Client: The target is a tetratricopeptide repeat protein from Enterobacterales, possibly one domain of it.

Target sequence: SWIDQGVNLDEGMKMIRRAVDQRPDDGYIVDSLGWAYYRIGNFEEATKHLERAIDLKPEDPTINDHLGDAYWRVGRKLEARFQ

Starting nanobody, numbered sequentially along the chain: QVQLQESGGGLVQAGGSLRLSCAASGNIGRILITGWYRQAPGKERELVASITRSGNTDYADSVKGRFTISRDNAKNTVYLQMNSLKPEDTAVYYCAALERSGGIVSPGDESSYNYWGQGTQVTVSS

A model of the two together, with the target as the first chain:
Amino acid sequence: SWIDQGVNLDEGMKMIRRAVDQRPDDGYIVDSLGWAYYRIGNFEEATKHLERAIDLKPEDPTINDHLGDAYWRVGRKLEARFQ
Amino acid sequence: QVQLQESGGGLVQAGGSLRLSCAASGNIGRILITGWYRQAPGKERELVASITRSGNTDYADSVKGRFTISRDNAKNTVYLQMNSLKPEDTAVYYCAALERSGGIVSPGDESSYNYWGQGTQVTVSS
């Protein structure tokens, strides 16, 4: 993904948000938004959008991989705050 | 519904090894994270290791370097390889699986896991 290259992250986020606005029920586009939030470290927003993406495509293996990773990251942040 | 079946527990001498298996069946396509928990007599259940669908792992400090979690997607099975076993590793070991939730999810928080096996006893003699 171009977002995974770390170049022009702000521009990439704007493009993904525009795509979601145009096709808000496309599970793959919603997945792309959630994953973009993951790549910039906003794991709360990542899980929000990835949960919506999996509601649209419940057994998609890529979306499930992304959501599992996002949940894992959120759990690690919570553990670090309390240690 | 998801069913989890642990196997591989038993009695082993200190320094020995065991491999636990957690076979998953049913509607398993929504499982995101699988974990191994253990509970020694009189103690709270604790996370031992967890693994995501993409292969990210986490371990309790007490088992790092000795235990390895892995998965075989073709068999829908998650393994816990336990090496250099110590008497303090004696416990009932539980497999647990987490699927999507609408709330705050923490892989280290047992309340986040939706499905649990019945447990397998591991006893390490000195």

The structures and the binding changes discussed here are all computed by a model; none has been measured. Take L98->M with V105->M, both in CDR3. Describe the change in predicted affinity.

Consultant: Predicted affinity falls, so the template stays as it is. In the template, L98 and V105 both pack on the target's Y71, a helix residue. The model can't place the double variant confidently, so there are no new contacts to read. Perhaps two long, flexible methionines suit that ring less well than the more compact leucine and valine. The pair doesn't show which change matters more.

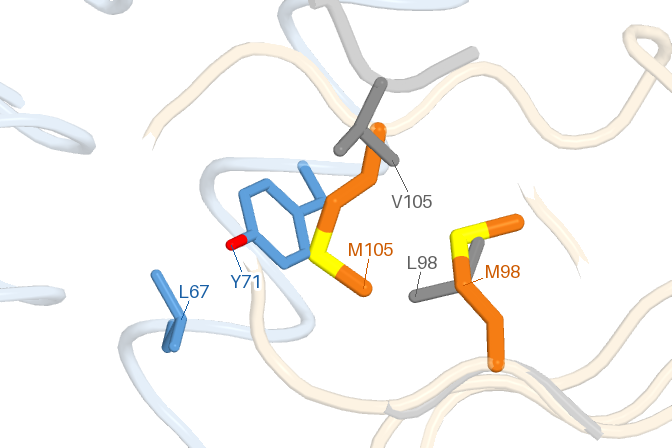
Close-up of L98->M and V105->M, with the variant laid onto the earlier design's pose: old side chains gray, new ones orange, target residues L67 and Y71 blue. Dashes in these pictures mark polar contacts in a single prediction; some don't hold up in repeat predictions, and the text doesn't count them.

Client: Now L32->M alone, in CDR1. Tighter or looser predicted binding?

Consultant: Looser, by prediction, and the change is dropped. L32 packs on the target's N64, L67 and Y71, a largely hydrophobic patch on the helices. M32 has no reliable modelled position. Methionine is hydrophobic too, so greasiness alone doesn't seem to be enough; leucine's branched shape may fit better. As a single change, this one can be charged to position 32 itself.

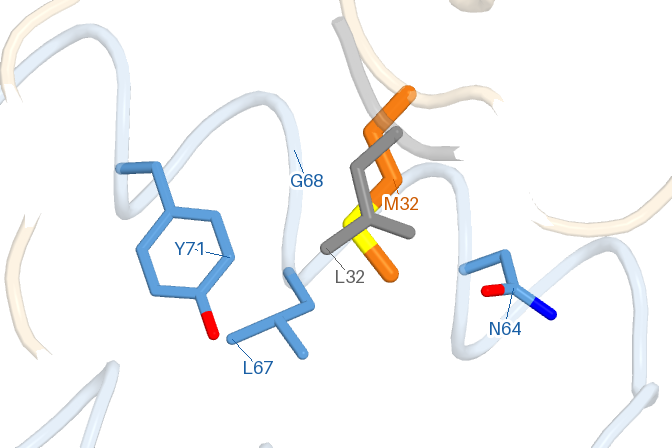
Close-up of L32->M, with target residues N64, L67, G68 and Y71.

Client: Next, G102->T and S106->L, both in CDR3. Is it true that they would leave binding to the target unaffected?

Consultant: No, binding is predicted to drop, and the template stands. Neither original residue does much: G102 only grazes the target's E51, and S106 sits lightly against G75 and E79. The variant's pose is too uncertain to show what T102 and L106 do instead. One possible reason is that L106 puts a bulky hydrophobic group beside the charged E79. The two changes aren't separated, so that remains a guess.

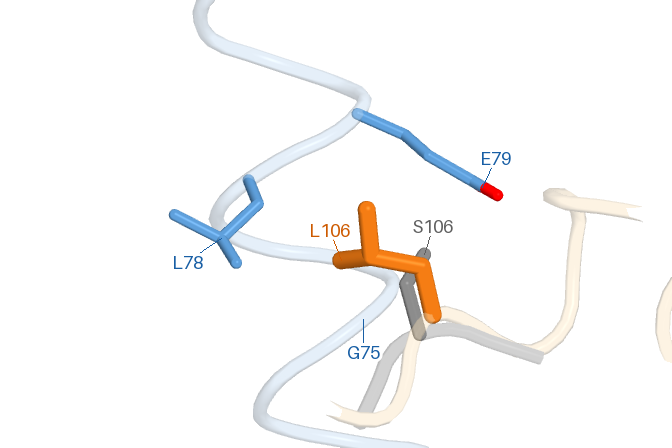
Close-up of S106->L, with target residues G75, L78 and E79.

Client: What about R53->P in CDR2 together with L98->P in CDR3? Help or hurt?

Consultant: Hurt, according to the model, so neither change is kept. R53 packs on the target's N64 and D65 and forms a salt bridge with D65, while L98 packs on Y71. No trustworthy pose comes back for the variant. Proline has no charge to offer D65, which probably accounts for part of the drop, though the loss of leucine at 98 could contribute as well.

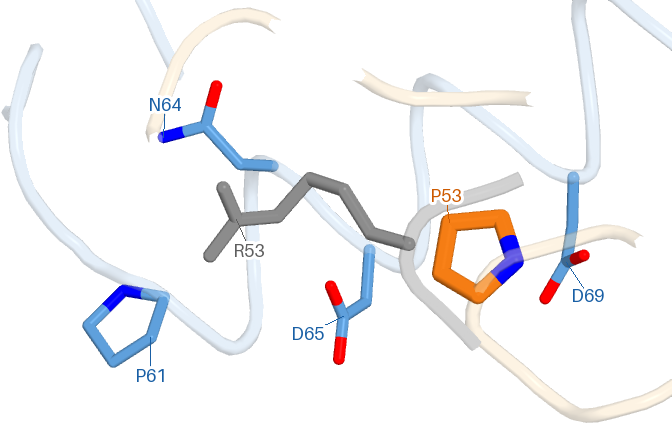
Close-up of R53->P, with target residues P61, N64, D65 and D69.

Client: Try N56->F in CDR2 with G108->Y in CDR3. Is binding preserved?

Consultant: Preserved and, by prediction, greatly improved. Both changes are carried forward into a new template. N56 hydrogen-bonds to the target's D69 and packs on W72; F56 gives up the hydrogen bond but packs on both residues. G108 merely brushes E79, whereas Y108 packs on G75, R76 and E79. The binder's D58 also no longer sits near E79, which carries the same charge. The likely gain is aromatic surface: a ring against W72 and another over the neighboring helix residues. How much each change contributes is unknown.

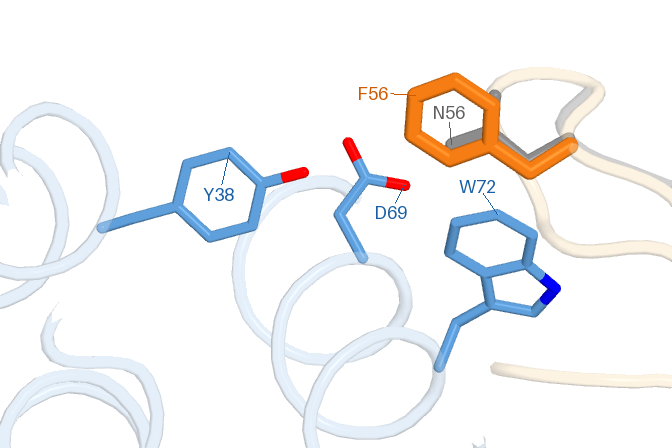
Close-up of N56->F, with target residues Y38, D69 and W72.

Client: On that new template, S54->M in CDR2 and S101->E in CDR3. Describe the change in predicted affinity.

Consultant: Predicted affinity falls sharply, and the template is unchanged. S54 hydrogen-bonds to the target's D69, and S101 lies in light contact with E51 and Y71. The variant's contacts can't be read with any confidence. The chemistry looks unfavorable at both sites: methionine's side chain can't replace serine's hydrogen bond, and E101 would bring a negative charge near the negative E51. Either could be the main cause.

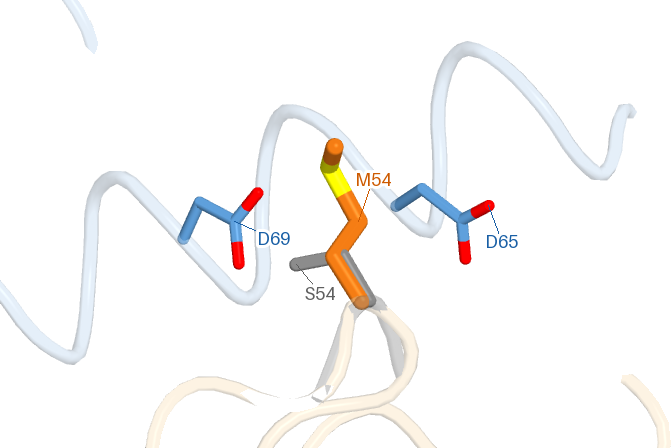
Close-up of S54->M, with target residues D65 and D69.

Client: And R30->E in CDR1 with R53->H in CDR2: tighter or looser?

Consultant: Much looser, as predicted, so both arginines stay. R30 forms a salt bridge with E59, in a loop of the target, and R53 forms one with D65 while packing on N64 and D65. The model doesn't settle on a pose for the variant. E30 would set like charge against E59, and histidine is a weaker, often neutral, stand-in for arginine. Both swaps cut the positive charge facing an acidic surface, which plausibly explains the size of the fall.

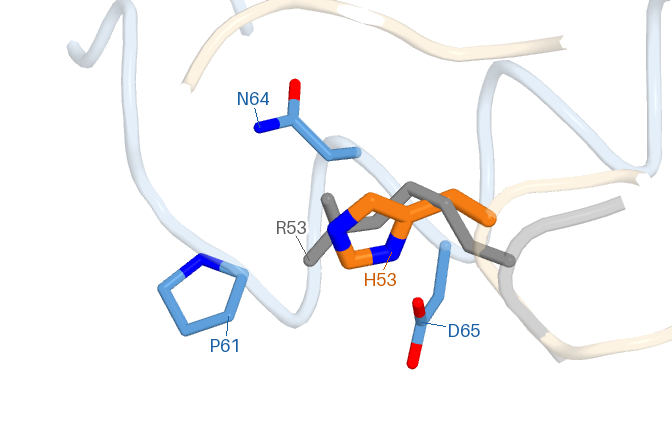
Close-up of R53->H, with target residues P61, N64 and D65.

Client: R53->K keeps the positive charge. Paired with G103->D in CDR3, is it true that binding would be unaffected?

Consultant: No, binding is predicted to drop a long way, and the template holds. R53 has the same contacts as before, with N64 and D65. G103 barely reaches the target's E51. Again the new side chains can't be placed reliably. D103 would add a negative charge near E51, which may be the problem. It's also possible that lysine can't do all that arginine does at 53, but this pair can't tell us.

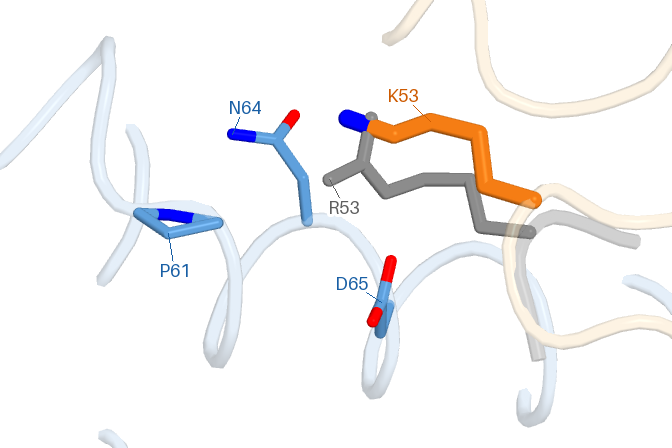
Close-up of R53->K, with target residues P61, N64 and D65.

Client: R30->T in CDR1 and P107->L in CDR3. Would they help or hurt?

Consultant: Hurt, and badly, in the model's estimate; neither is adopted. This time the contacts are visible. R30's salt bridge with the target's E59 disappears, leaving T30 only grazing P58 and E59. P107 has slight contact with Y71, W72 and G75, and L107 packs properly on W72. G29 gains a hydrogen bond from its backbone to N64, but Y108 no longer packs on G75. The lost charge pair at 30 is the likeliest cost, and the extra packing from L107 evidently doesn't make up for it.

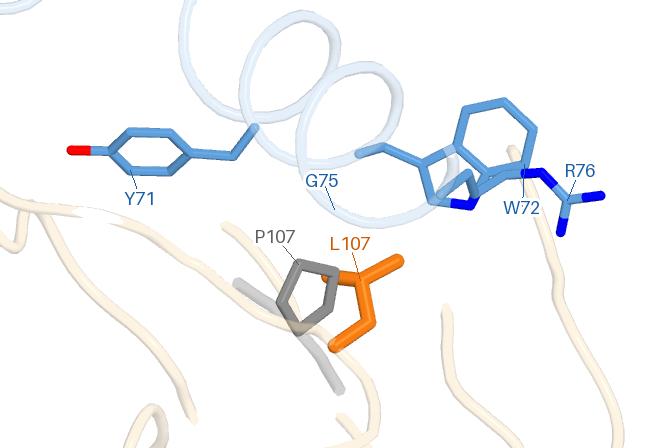
Close-up of P107->L, with target residues Y71, W72, G75 and R76.

Client: Now R100->P and G102->R, both in CDR3. Is binding preserved?

Consultant: Preserved and improved, by prediction, so this pair becomes part of the template. R100 packs on the target's E51, I54 and L67 and forms a salt bridge with D55. P100 keeps the packing on I54 and L67 only. G102 has no steady contact, but R102 packs on E51 and forms salt bridges with both E51 and D55. Elsewhere, P107 now packs on W72, while N27 loses a hydrogen bond to E59. In effect the positive charge moves from 100 to 102, where it meets two acids instead of one; that may be the source of the gain.

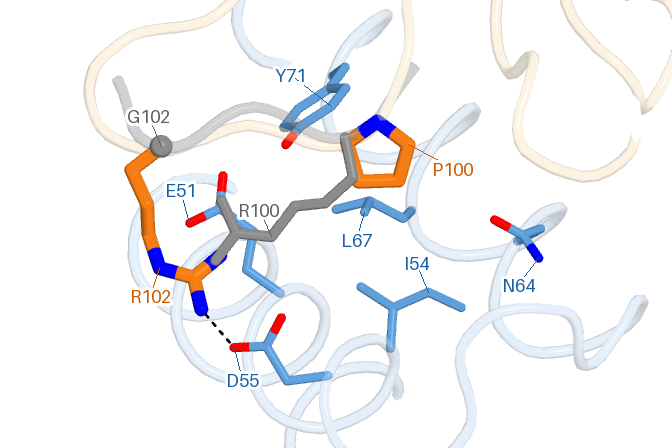
Close-up of R100->P and G102->R, with target residues E51, I54, D55, N64, L67 and Y71.

Client: With that template, F56->G in CDR2 and S106->V in CDR3. Describe the change in predicted affinity.

Consultant: Predicted affinity falls steeply, and F56 and S106 remain. F56 packs on the target's D69 and W72, while S106 just touches G75. The variant gets no dependable pose. Glycine has no side chain to lay against W72, so the missing ring is the natural suspect. V106 could add to the harm, and the pairing leaves its share open.

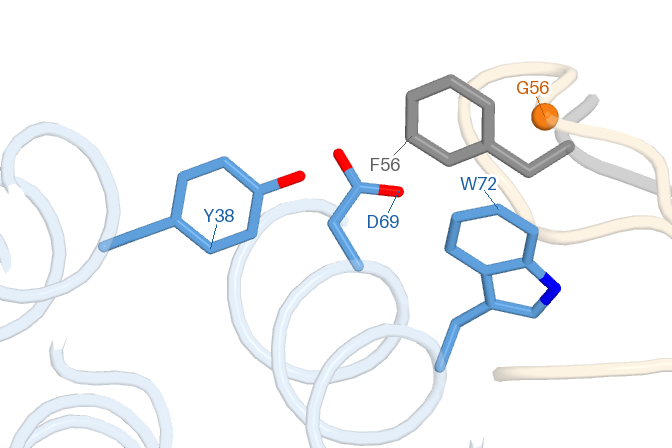
Close-up of F56->G, with target residues Y38, D69 and W72.

Client: S54->R alone, in CDR2. Tighter or looser?

Consultant: Neither, really: predicted binding is about the same, and the template keeps S54. The serine's hydrogen bond to the target's D69 is exchanged for a salt bridge with D69 and packing on D65. R30 also gains packing on E59 and a hydrogen bond to the backbone of P58, but P107 stops packing on W72. Gains and losses seem roughly to cancel. Arginine is tolerated here, then, without a predicted advantage over serine.

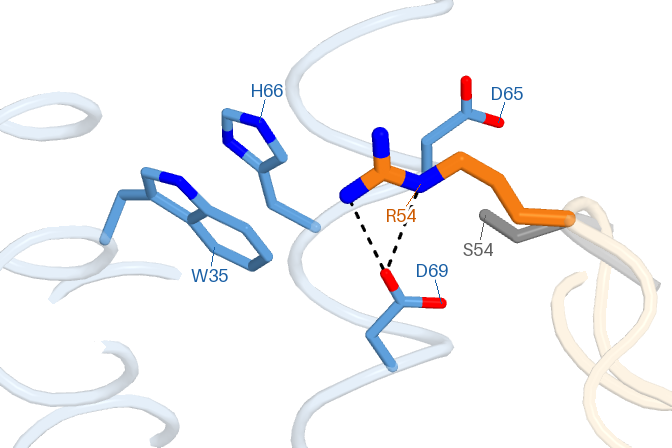
Close-up of S54->R, with target residues W35, D65, H66 and D69.

Client: P107->V and Y108->I, side by side in CDR3. Is it true that binding would be unaffected?

Consultant: No, binding is predicted to drop heavily, and both originals stay. P107 packs on the target's W72; V107 makes only faint contact with E79. Y108 packs on G75, R76 and E79, and I108 keeps E79 alone. D58 returns to an unfavorable spot near E79, and R102 loses its salt bridge with E51. Isoleucine is smaller than tyrosine and has no ring, which fits the shrunken contact, though the change at 107 costs contact too.

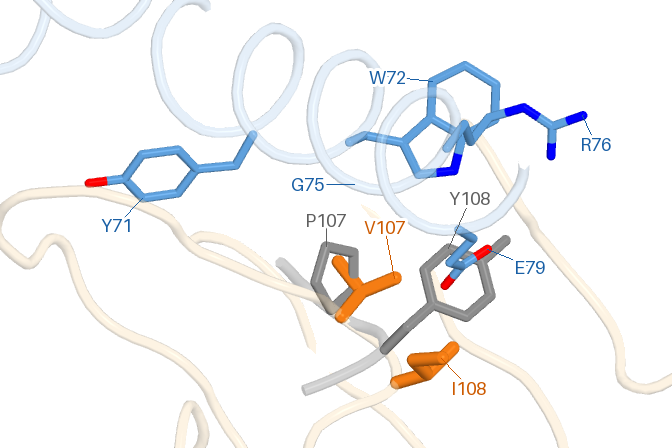
Close-up of P107->V and Y108->I, with target residues Y71, W72, G75, R76 and E79.

Client: L32->M again, now with I104->L in CDR3. Help or hurt?

Consultant: Hurt, strongly, by the model's reckoning, so the template is kept. L32 now packs on the target's N64, L67, G68 and Y71, and I104 lightly touches L78. The variant can't be positioned with confidence. Since L32->M alone is also predicted to weaken binding on an earlier template, it is a reasonable suspect here. What I104->L adds can't be told.

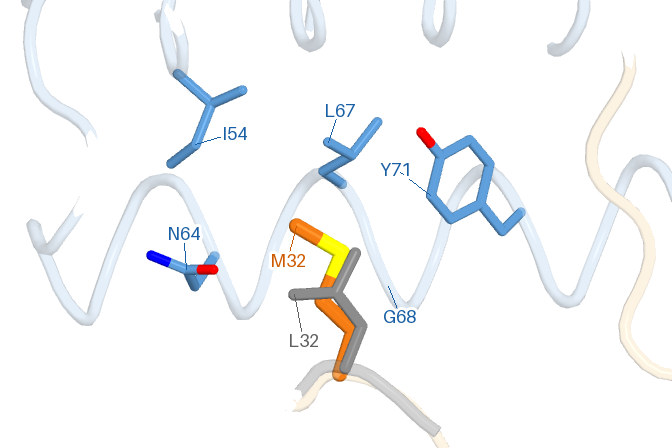
Close-up of L32->M, with target residues I54, N64, L67, G68 and Y71.

Client: A small change in CDR2, T52->S. Is binding preserved?

Consultant: Preserved and improved, as predicted, and S52 enters the template. T52 packs on the target's W72, and S52 still does. Around it, I33 and S50 begin packing on W72 and R30 packs on E59, while R102 gives up its salt bridge with E51. Serine is smaller by one methyl group, which may let neighboring residues settle closer to the tryptophan. This is a single change, so the predicted gain belongs to it.

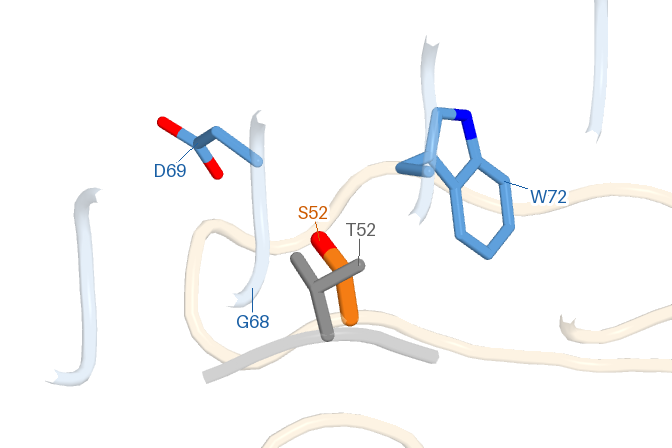
Close-up of T52->S, with target residues G68, D69 and W72.

Client: On the template with S52, L32->N in CDR1 and Y108->Q in CDR3. Describe the change in predicted affinity.

Consultant: Predicted affinity falls by a wide margin, and neither change is taken up. L32 has the same four partners, N64, L67, G68 and Y71. Y108 packs on the target's G75, R76 and E79 and hydrogen-bonds to R76. No firm pose emerges for the variant. Both swaps replace a large hydrophobic or aromatic group with a polar amide, a poor match for surfaces that are largely packed against. The blame can't be divided between them.

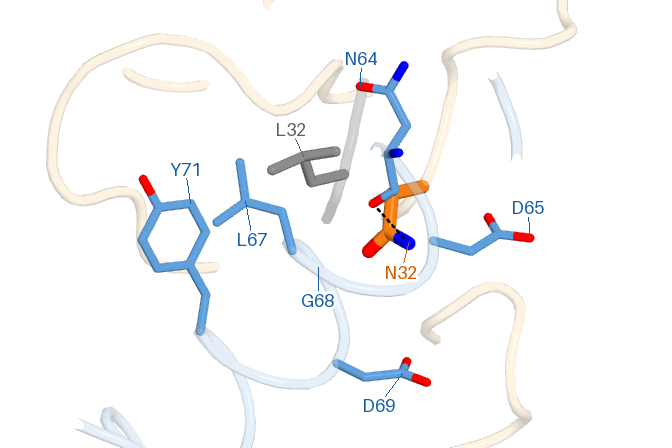
Close-up of L32->N, with target residues N64, L67, G68, Y71, D65 and D69.

Client: L32->H, with S101->G in CDR3. Tighter or looser?

Consultant: Far looser, in prediction, and the template stays put. L32 packs as before, and S101 makes a hydrogen bond from its backbone to the target's Y71. The new arrangement is not confidently modelled. Histidine is more polar than leucine, so it probably suits L67 and its surroundings less well. Glycine still has a backbone, but its added flexibility might make that hydrogen bond harder to hold.

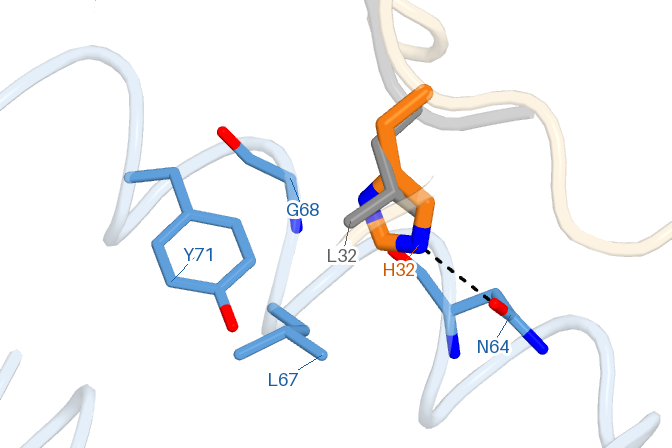
Close-up of L32->H, with target residues N64, L67, G68 and Y71.

Client: G29->P and R30->H, neighbors in CDR1. Is it true that binding would be unaffected?

Consultant: No, a large drop is predicted, and the template is retained. G29 lies lightly against the target's N64. R30 packs on E59 and hydrogen-bonds to the backbone of P58. The variant's placement is too uncertain to interpret. Histidine is shorter than arginine and often uncharged, so it may serve E59 poorly; proline could also stiffen the loop in an unhelpful shape.

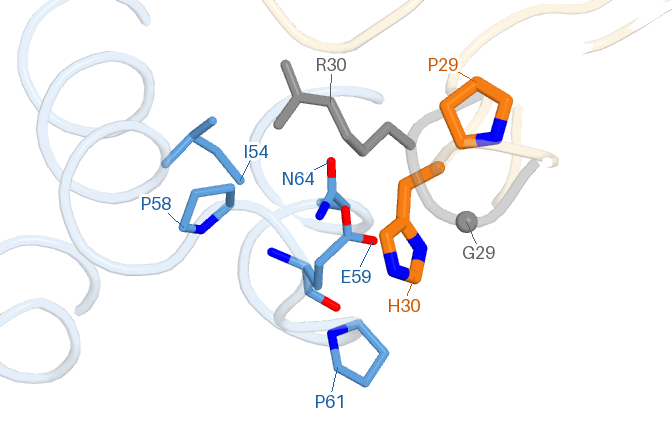
Close-up of G29->P and R30->H, with the variant laid onto the earlier design's pose and target residues I54, P58, E59, P61 and N64.

Client: Which design comes out best overall?

Consultant: The template carrying T52->S, N56->F, R100->P, G102->R and G108->Y. It is predicted to bind far better than the start, with a confidently modelled interface.

Final nanobody sequence: QVQLQESGGGLVQAGGSLRLSCAASGNIGRILITGWYRQAPGKERELVASISRSGFTDYADSVKGRFTISRDNAKNTVYLQMNSLKPEDTAVYYCAALEPSRGIVSPYDESSYNYWGQGTQVTVSS

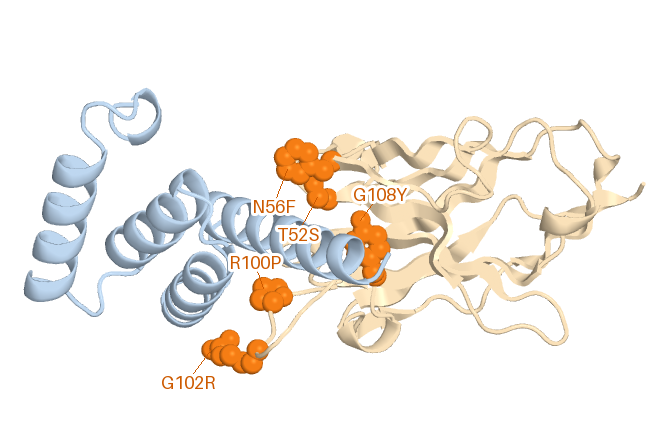
The whole final complex, target pale blue and binder pale orange, with the side chains that differ from the start as orange spheres.

Client: So what does this target want from a binder?

Consultant: The predictions favor three things. The first is close packing around W72. F56 gives it an aromatic ring, and I33, S50, S52, D58 and P107 pack there too. Position 52 favors serine over threonine. Y108 extends the contact over G75, R76 and E79; isoleucine and glutamine there both appear in losing pairs.

The second is a compact hydrophobic patch. L32 serves N64, L67, G68 and Y71, and methionine is disfavored there even on its own. L98 and V105 cover Y71, and P100 covers I54 and L67.

The third is positive charge facing the target's acids: R30 near E59, R53 on D65 and R102 on D55. Every replacement tried at 30 or 53 does worse, but always alongside another change. S54 meets D69 well enough, and arginine there is predicted to be about as good.

As for what to avoid, the model gives reason to be wary of negative charge near E51 or E59, bulky hydrophobics at 106, and loss of the ring at 56. Those warnings rest on paired changes, so they are leads to test singly, not settled rules.